# Minibinder substitutions against a Planctomycetaceae sigma 54 modulation protein

The target was the sigma 54 modulation protein / S30EA ribosomal protein from Planctomycetaceae.

Target sequence: MRNYDFECVALQTDCSAQTKEFVETQWDQAIDRIDNWIRTVSIYLTDINGPRGGISKRCRIVVHTQSGAPVIVQDTQERISTAITHAIKRAAHTLKRQVAKKRNKKRQPLHSITEPLPEVEAEI

Starting binder sequence: SIPALKAKEASLEFTIRTVQMILQIWIDASGDGGKYAEEIRDTRQEIAMKKEYLEEARAARRALEAQ

In silico complex, binder last:
């Protein structure tokens, strides 16, 4: 059960009950250990090309957290299910990094002042 | 039909307002560093395209009303 506000909004496309259930299931599986960090989740589904077809199904996710800037991701695919899955994965990855930072196990001070900081994805 | 075009206009108007809100969130999160430049560009392009579709729907509706 979610202790935060969650919405899924269809923009110029139909959002079947099956699609909404898929979004909710994928989201809940992705964030099951970090839900305390979340205040609100908004997921926007749209078709950017309409009848032209092609790579036109877009999922955007905005997550407001307990502190700091919101997490925002988007993904665009030929199929809405793929856009949903990829966007959720990106959002969950970013949220997990934020939680790890806030739980901050201080680095052991072993003369690290001259070493360049690794990229977030490349680190430890 | 006129009612169908009015519904399409309302849907486009709501979508444009919503995507404009999302764009502002992207811009605020990007700061001066250009962190989300591609997403901002894509979102601006989407807004421009939706505005063009809105004007097409308005023109089609006005043409039917003039009959």
């Amino acid at each position: 059960m979610r202790n935060y506000d969650f919405e899924c909004v269809a923009l110029q496309t139909d959002c079947s009950a099956q699609t909404k259930e898929f979004v909710e299931t994928q989201w809940d599986q992705a964030i099951d250990r970090i839900d305390n960090w979340i205040r609100t989740v908004s997921i926007y589904l749209t078709d950017i090309n309409g009848p032209r077809g092609g790579i036109s199904k877009r999922c955007r996710i905005v997550v407001h957290t307990q502190s700091g800037a919101p997490v925002i991701v988007q993904d665009t695919q030929e199929r809405i299910s793929t856009a949903i899955t990829h966007a959720i994965k990106r959002a969950a990855h970013t949220l997990k990094r934020q939680v790890a930072k806030k739980r901050n196990k201080k680095r052991q001070p072993l003369h690290s002042i001259t070493e360049p900081l690794p990229e977030v994805e490349a680190e430890i | 039909s006129i009612p169908a075009l009015k519904a399409k206009e309302a849907s486009l108007e709501f979508t444009i307002r919503t995507v404009q809100m999302i764009l502002q969130i992207w811009i605020d999160a990007s700061g001066d560093g250009g962190k989300y430049a591609e997403e901002i560009r894509d979102t601006r392009q989407e807004i421009a395209m939706k505005k063009e579709y809105l004007e097409e729907a308005r023109a089609a509706r006005r043409a039917l009303e003039a009959q």

All structures and changes in binding described here were computed, not measured.

## Glu46 to Asp

Binder Glu46, on helix 2, lay against target Ile48 and formed salt bridges with Arg58 and Arg60. With Asp in its place, predicted affinity worsened sharply. The design could not be placed reliably on the target. Asp keeps the charge but is one carbon shorter, so it may have lacked the necessary reach.

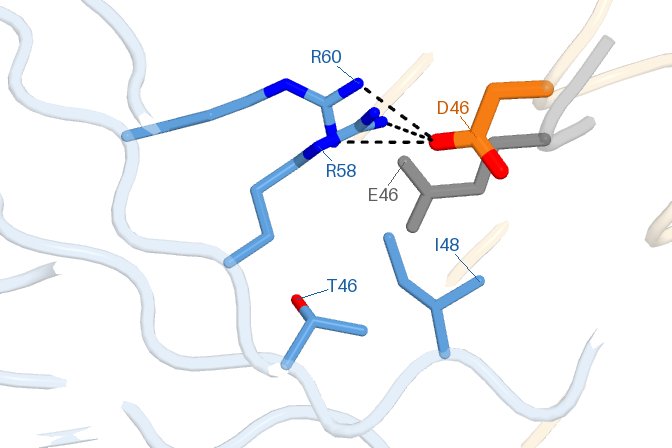
Glu46 to Asp, with the old side chain in gray, the new one in orange, and target Thr46, Ile48, Arg58 and Arg60 in blue. Here and below, any dashes link polar atoms that lie close in one sampled model; the description keeps to bonds found in a majority of the models.

## Ile25 to Phe

Binder Ile25, on helix 1, rested on target Ile72. The outcome of substituting Phe was a large predicted loss of binding. No dependable binding arrangement emerged, possibly because the rigid ring was too bulky for this spot on the target's strands.

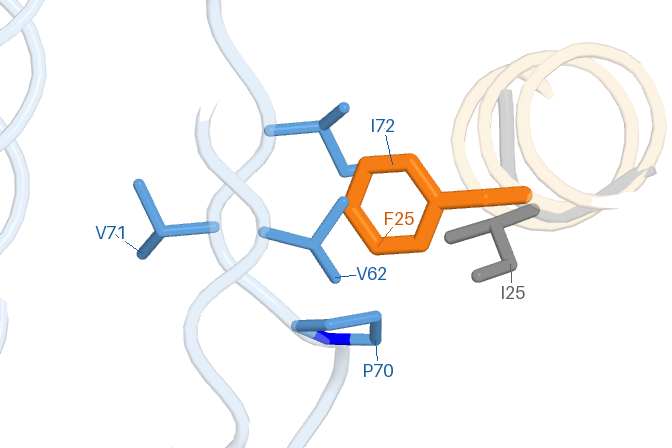
Ile25 to Phe, overlaid on the earlier design's pose, with target Val62, Pro70, Val71 and Ile72.

## Thr43 to Glu

Binder Thr43, on helix 2, hydrogen-bonded to target Arg60. Substituting Glu was predicted to weaken binding greatly, and the modelled complex was uncertain. Although Glu could in principle pair with the arginine, it may have concentrated too much negative charge near binder Glu39 and Glu46.

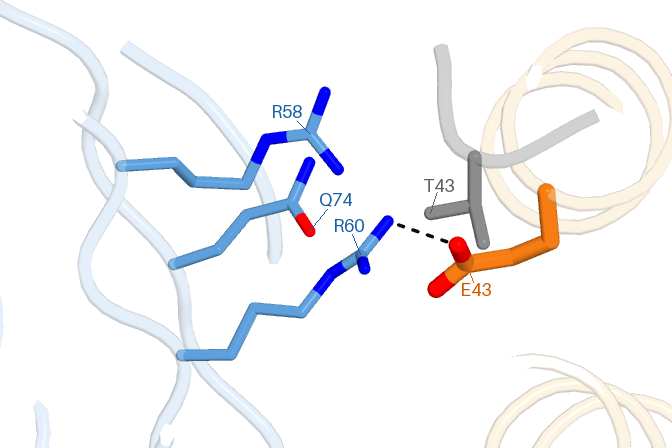
Thr43 to Glu, with target Arg58, Arg60 and Gln74.

## Val19 to Glu

Binder Val19, on helix 1, only grazed target Leu11 and Arg60. With Glu there, computed affinity fell steeply. No trustworthy contacts could be read, but a charge may be costly at a position likely to be partly buried.

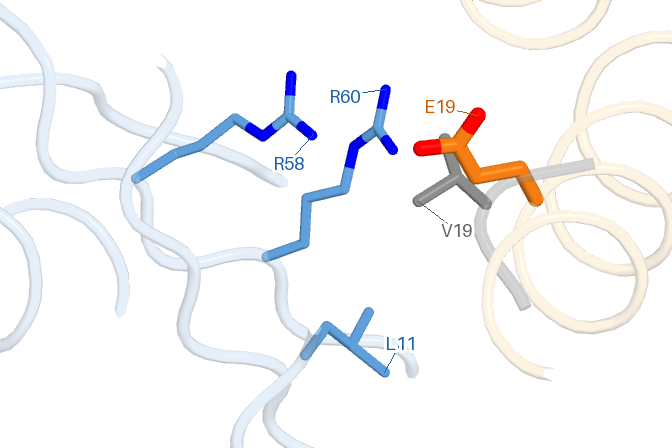
Val19 to Glu, with target Leu11, Arg58 and Arg60.

## Glu39 to Arg

Binder Glu39, on helix 2, leaned against target Gln74. Changing it to Arg brought a large loss of predicted binding and left the binder's placement unresolved. A long, positive side chain plausibly suited this arginine-bearing face poorly. The starting design remained the current lead.

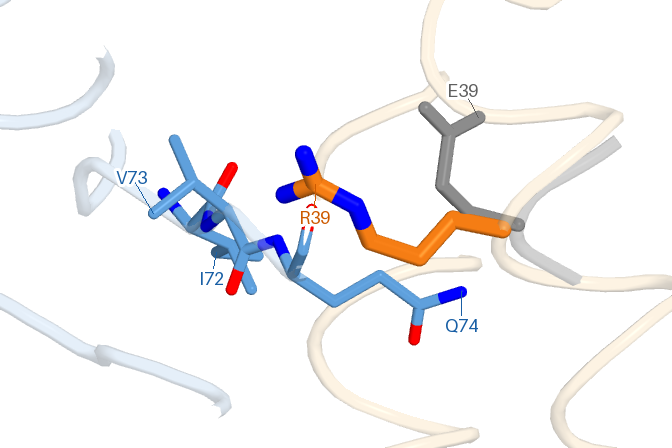
Glu39 to Arg, overlaid on the earlier design's pose, with target Ile72, Val73 and Gln74.

## Trp26 to Phe

Binder Trp26, on helix 1, covered target Ile72, Val73 and Gln74. Substituting Phe was predicted to strengthen binding, and this design became the current lead.

Phe26 touched only target Ile72. Elsewhere, binder Met21 met target Tyr44 and binder Asp42 hydrogen-bonded to target Gln74, while binder Thr15 lost its hydrogen bond to target Gln12. The smaller ring may have let the helices settle more comfortably against the strands, even though it covered less of the target itself.

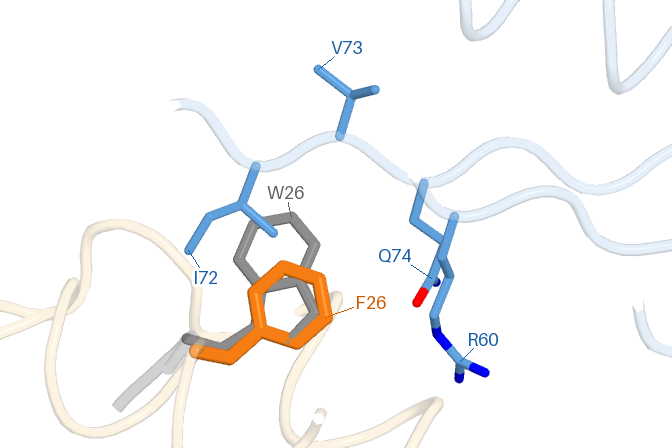
Trp26 to Phe, with target Arg60, Ile72, Val73 and Gln74.

## Glu46 to Asp alongside Phe26

In the current lead, binder Glu46 still engaged target Ile48, Arg58 and Arg60. When it was shortened to Asp, predicted affinity again worsened sharply. Asp46 kept the Ile48 contact and the Arg60 salt bridge but lost Arg58, while binder Thr43 gained packing against target Arg60. This suggested that spanning both arginines required the length of Glu.

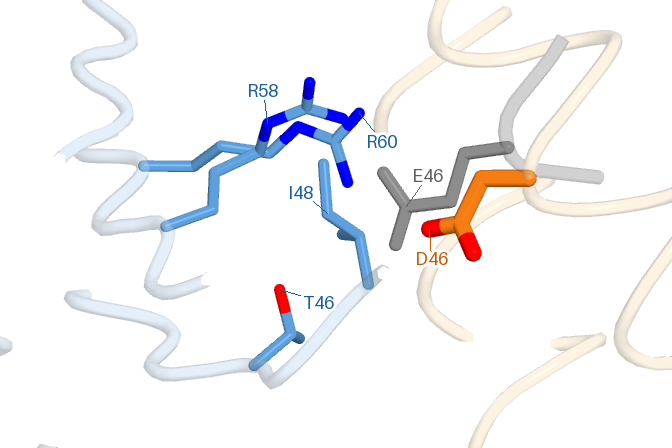
Glu46 to Asp, with target Thr46, Ile48, Arg58 and Arg60.

## Thr15 to Lys

Binder Thr15, on helix 1, sat against target Leu11 and Gln12. The result of substituting Lys was a large predicted loss of binding. Lys15 retained only Leu11, and binder Leu12 also parted from target Gln12, although binder Glu46 gained a hydrogen bond to target Thr46. The long, charged side chain probably disturbed the close fit at the Gln12 loop.

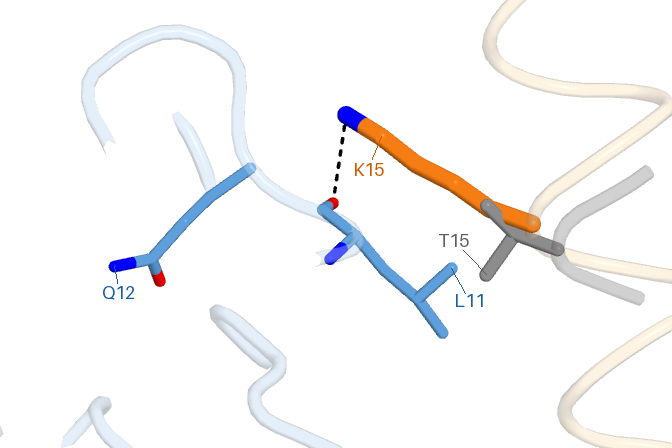
Thr15 to Lys, with target Leu11 and Gln12.

## Thr43 to Gln

In the current lead, binder Thr43 hydrogen-bonded to target Arg60 and Gln74. Gln was predicted to leave binding essentially unchanged and was not kept. It preserved those bonds. Binder Phe14 reached target Val9 and binder Asp42 formed a salt bridge with target Arg58, while binder Met21 left target Tyr44. Since Gln resembles Glu in size, the earlier loss here probably reflected charge, though it arose in a different lead.

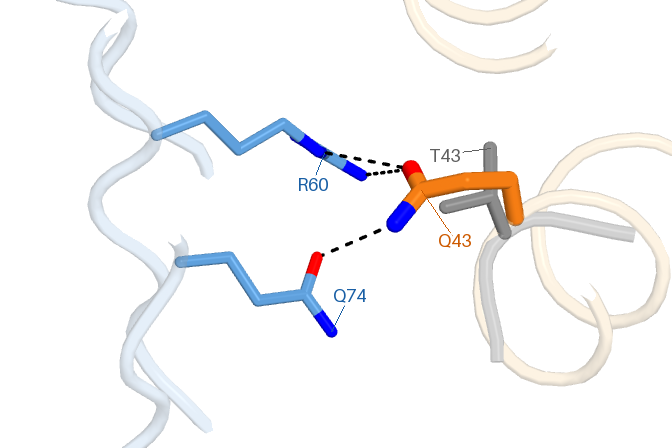
Thr43 to Gln, with target Arg60 and Gln74.

## Met49 to Leu

Binder Met49, on helix 2, brushed target Ile48 and Asn49. With Leu, modelled affinity was maintained, and the current lead stood. Leu49 was equally peripheral, which may explain the tolerance. Binder Phe26 gained contact with target Gln74, while binder Asp42 lost its bond to that residue and binder Glu46 lost contact with target Ile48.

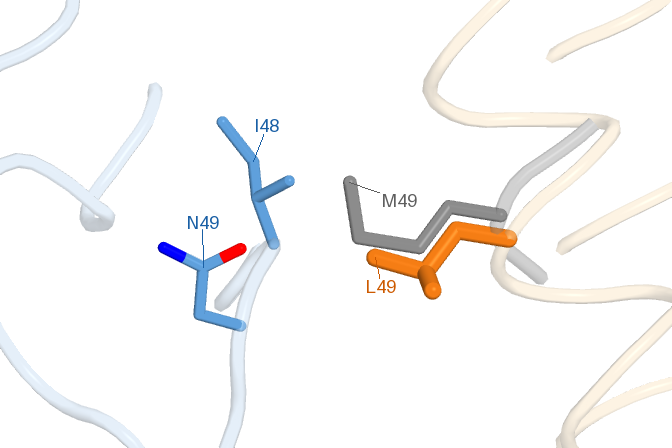
Met49 to Leu, with target Ile48 and Asn49.

## Val19 to Leu

Binder Val19 made only glancing contact with target Leu11 and Arg60. Substituting Leu produced no real change in predicted binding, so Val stayed. Leu19 skimmed Arg60 alone. Binder Asp42 paired with target Arg58, and binder Glu46 exchanged its contact with target Ile48 for a hydrogen bond to Thr46. Taken with the Glu design, this suggested that nonpolar character mattered more here than exact size.

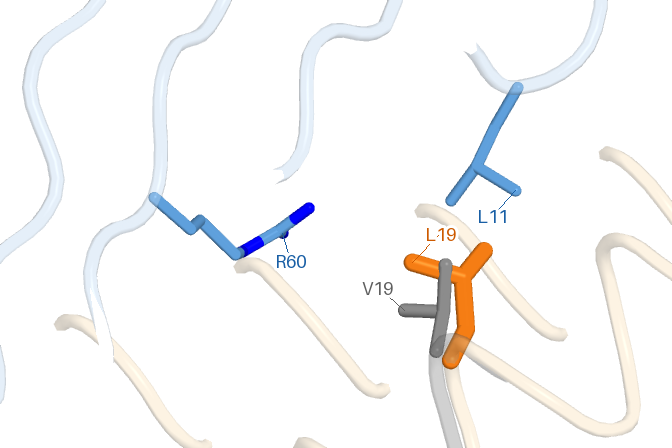
Val19 to Leu, with target Leu11 and Arg60.

## Glu39 to Asp

Binder Glu39 touched target Gln74 without hydrogen-bonding to it. Shortening it to Asp was predicted to strengthen binding, giving a new current lead with Phe26 and Asp39.

Asp39 kept the contact and added a hydrogen bond to Gln74, which binder Phe26 now also touched. Binder Asp42 lost its own bond to Gln74, and binder Met21 left target Tyr44. The shorter acid seemingly placed its carboxylate better for the glutamine's amide, while preserving the charge that Arg had reversed.

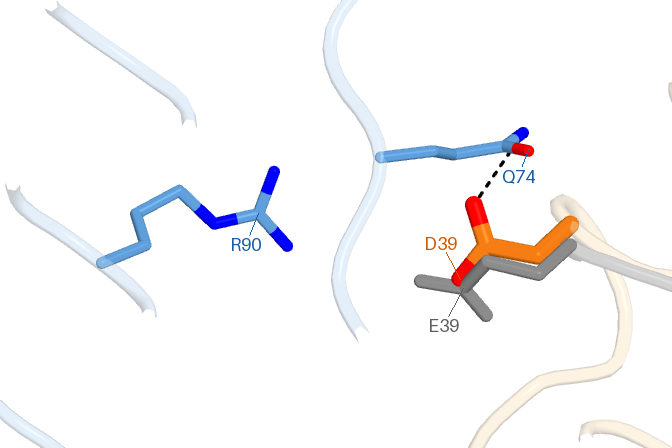
Glu39 to Asp, with target Gln74 and Arg90.

## Lys50 to Phe

Binder Lys50, on helix 2, hydrogen-bonded to target Gln12 and the backbone of target Asp47. With Phe there, predicted affinity improved, and the substitution joined the current lead.

The ring gave up those bonds and lay against target Gln12 and Thr46. Gln12 found new hydrogen-bond partners in binder Ser11, including a backbone bond, and binder Thr15. The gain may have come from replacing a flexible, charged side chain with a broad packing surface while keeping Gln12 satisfied.

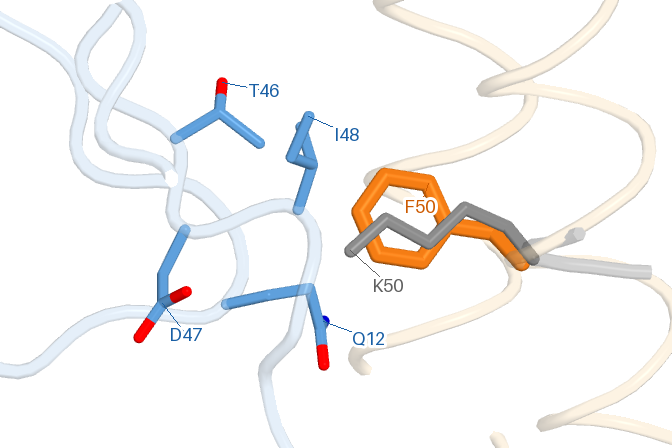
Lys50 to Phe, with target Gln12, Thr46, Asp47 and Ile48.

## Thr18 to Ile

Binder Thr18, on helix 1, contacted target Leu11 and Tyr44. The outcome of substituting Ile was no real change in computed binding, and Thr was retained. Ile18 touched the same residues, suggesting that the hydroxyl was dispensable. Binder Met21 regained target Tyr44, while Tyr36 in the binder's loop lost target Ile72.

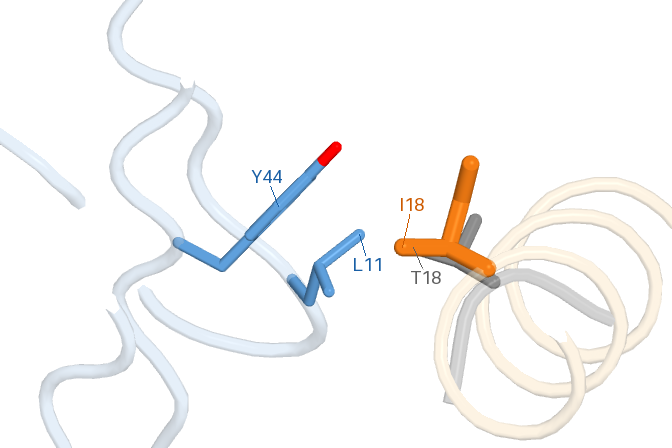
Thr18 to Ile, with target Leu11 and Tyr44.

## Glu46 to Tyr

Binder Glu46 still bridged target Arg58 and Arg60 beside Ile48. Tyr was predicted to weaken binding severely and was not carried forward. The design yielded no reliable complex, presumably because a bulky, neutral ring could not replace the carboxylate between the arginines.

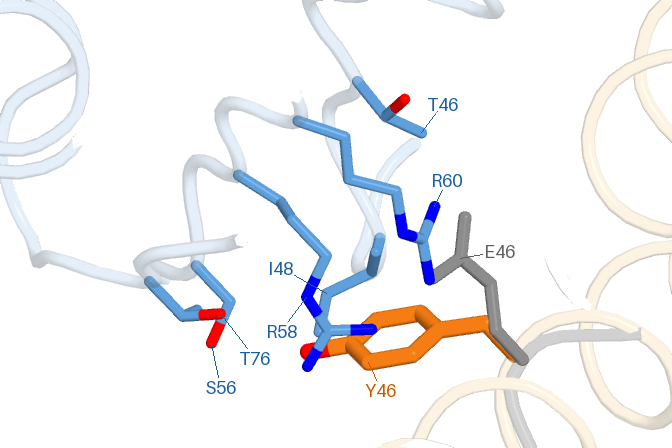
Glu46 to Tyr, overlaid on the earlier design's pose, with target Thr46, Ile48, Ser56, Arg58, Arg60 and Thr76.

## Ile25 to Leu

In the current lead, binder Ile25 nestled against target Val62 and Ile72. With Leu, expected affinity held about level, and Ile stayed. Leu25 kept those contacts, though binder Tyr36 lost target Ile72. This hydrophobic patch apparently accepted a similarly sized aliphatic side chain more readily than the ring tried earlier.

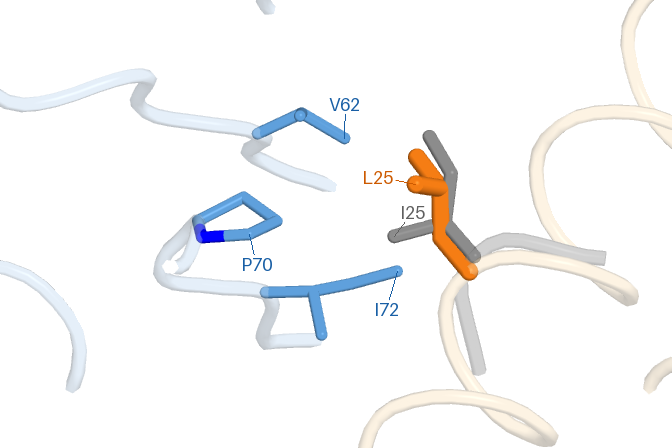
Ile25 to Leu, with target Val62, Pro70 and Ile72.

## Glu46 to Gln

Binder Glu46, with its salt bridges to target Arg58 and Arg60 and its contact with Ile48, was changed to Gln. The outcome was a predicted loss of binding, milder than with Asp or Tyr. Gln46 hydrogen-bonded to both arginines but lost Ile48. Its length likely preserved part of the interaction, while the missing charge weakened it.

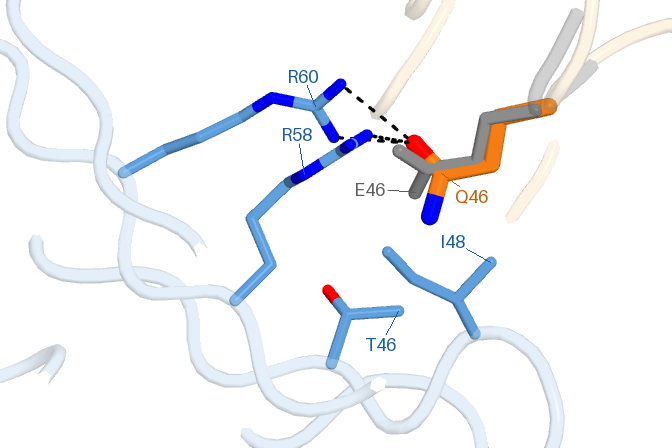
Glu46 to Gln, with target Thr46, Ile48, Arg58 and Arg60.

## The final design and the target's preferences

The best design combined Trp26 to Phe, Glu39 to Asp and Lys50 to Phe. It was predicted to bind far better than the starting design, with a confidently modelled interface.

Final binder sequence: SIPALKAKEASLEFTIRTVQMILQIFIDASGDGGKYAEDIRDTRQEIAMFKEYLEEARAARRALEAQ

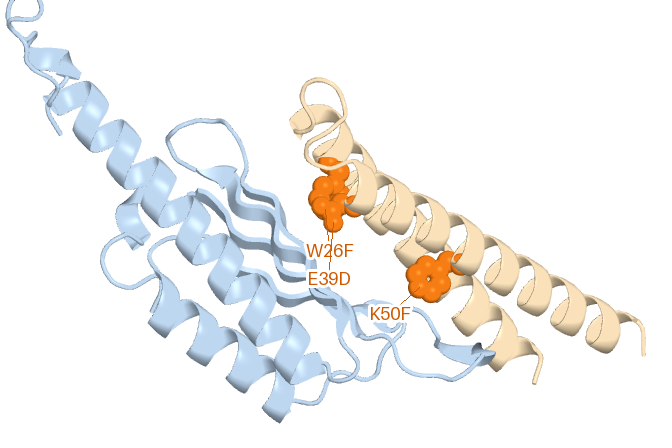
The whole final complex, with the target in pale blue, the binder in pale orange and side chains differing from the start as orange spheres.

On binder helix 2, the predictions favored Glu46, whose length and charge suited target Arg58 and Arg60. They also favored a neutral hydrogen-bonding residue at 43, a short acid at 39 facing target Gln74, and Phe50 against target Gln12 and Thr46.

On binder helix 1, they favored compact Thr15 by target Leu11 and Gln12, Thr or Ile at 18 against target Leu11 and Tyr44, Ile or Leu at 25 over target Val62 and Ile72, and Phe rather than Trp at 26. Binder positions 19 and 49 tolerated conservative nonpolar substitutions.

The predictions argued against shortening, neutralizing or enlarging binder Glu46, and against Glu at 19 or 43, Lys at 15, Arg at 39 and Phe at 25.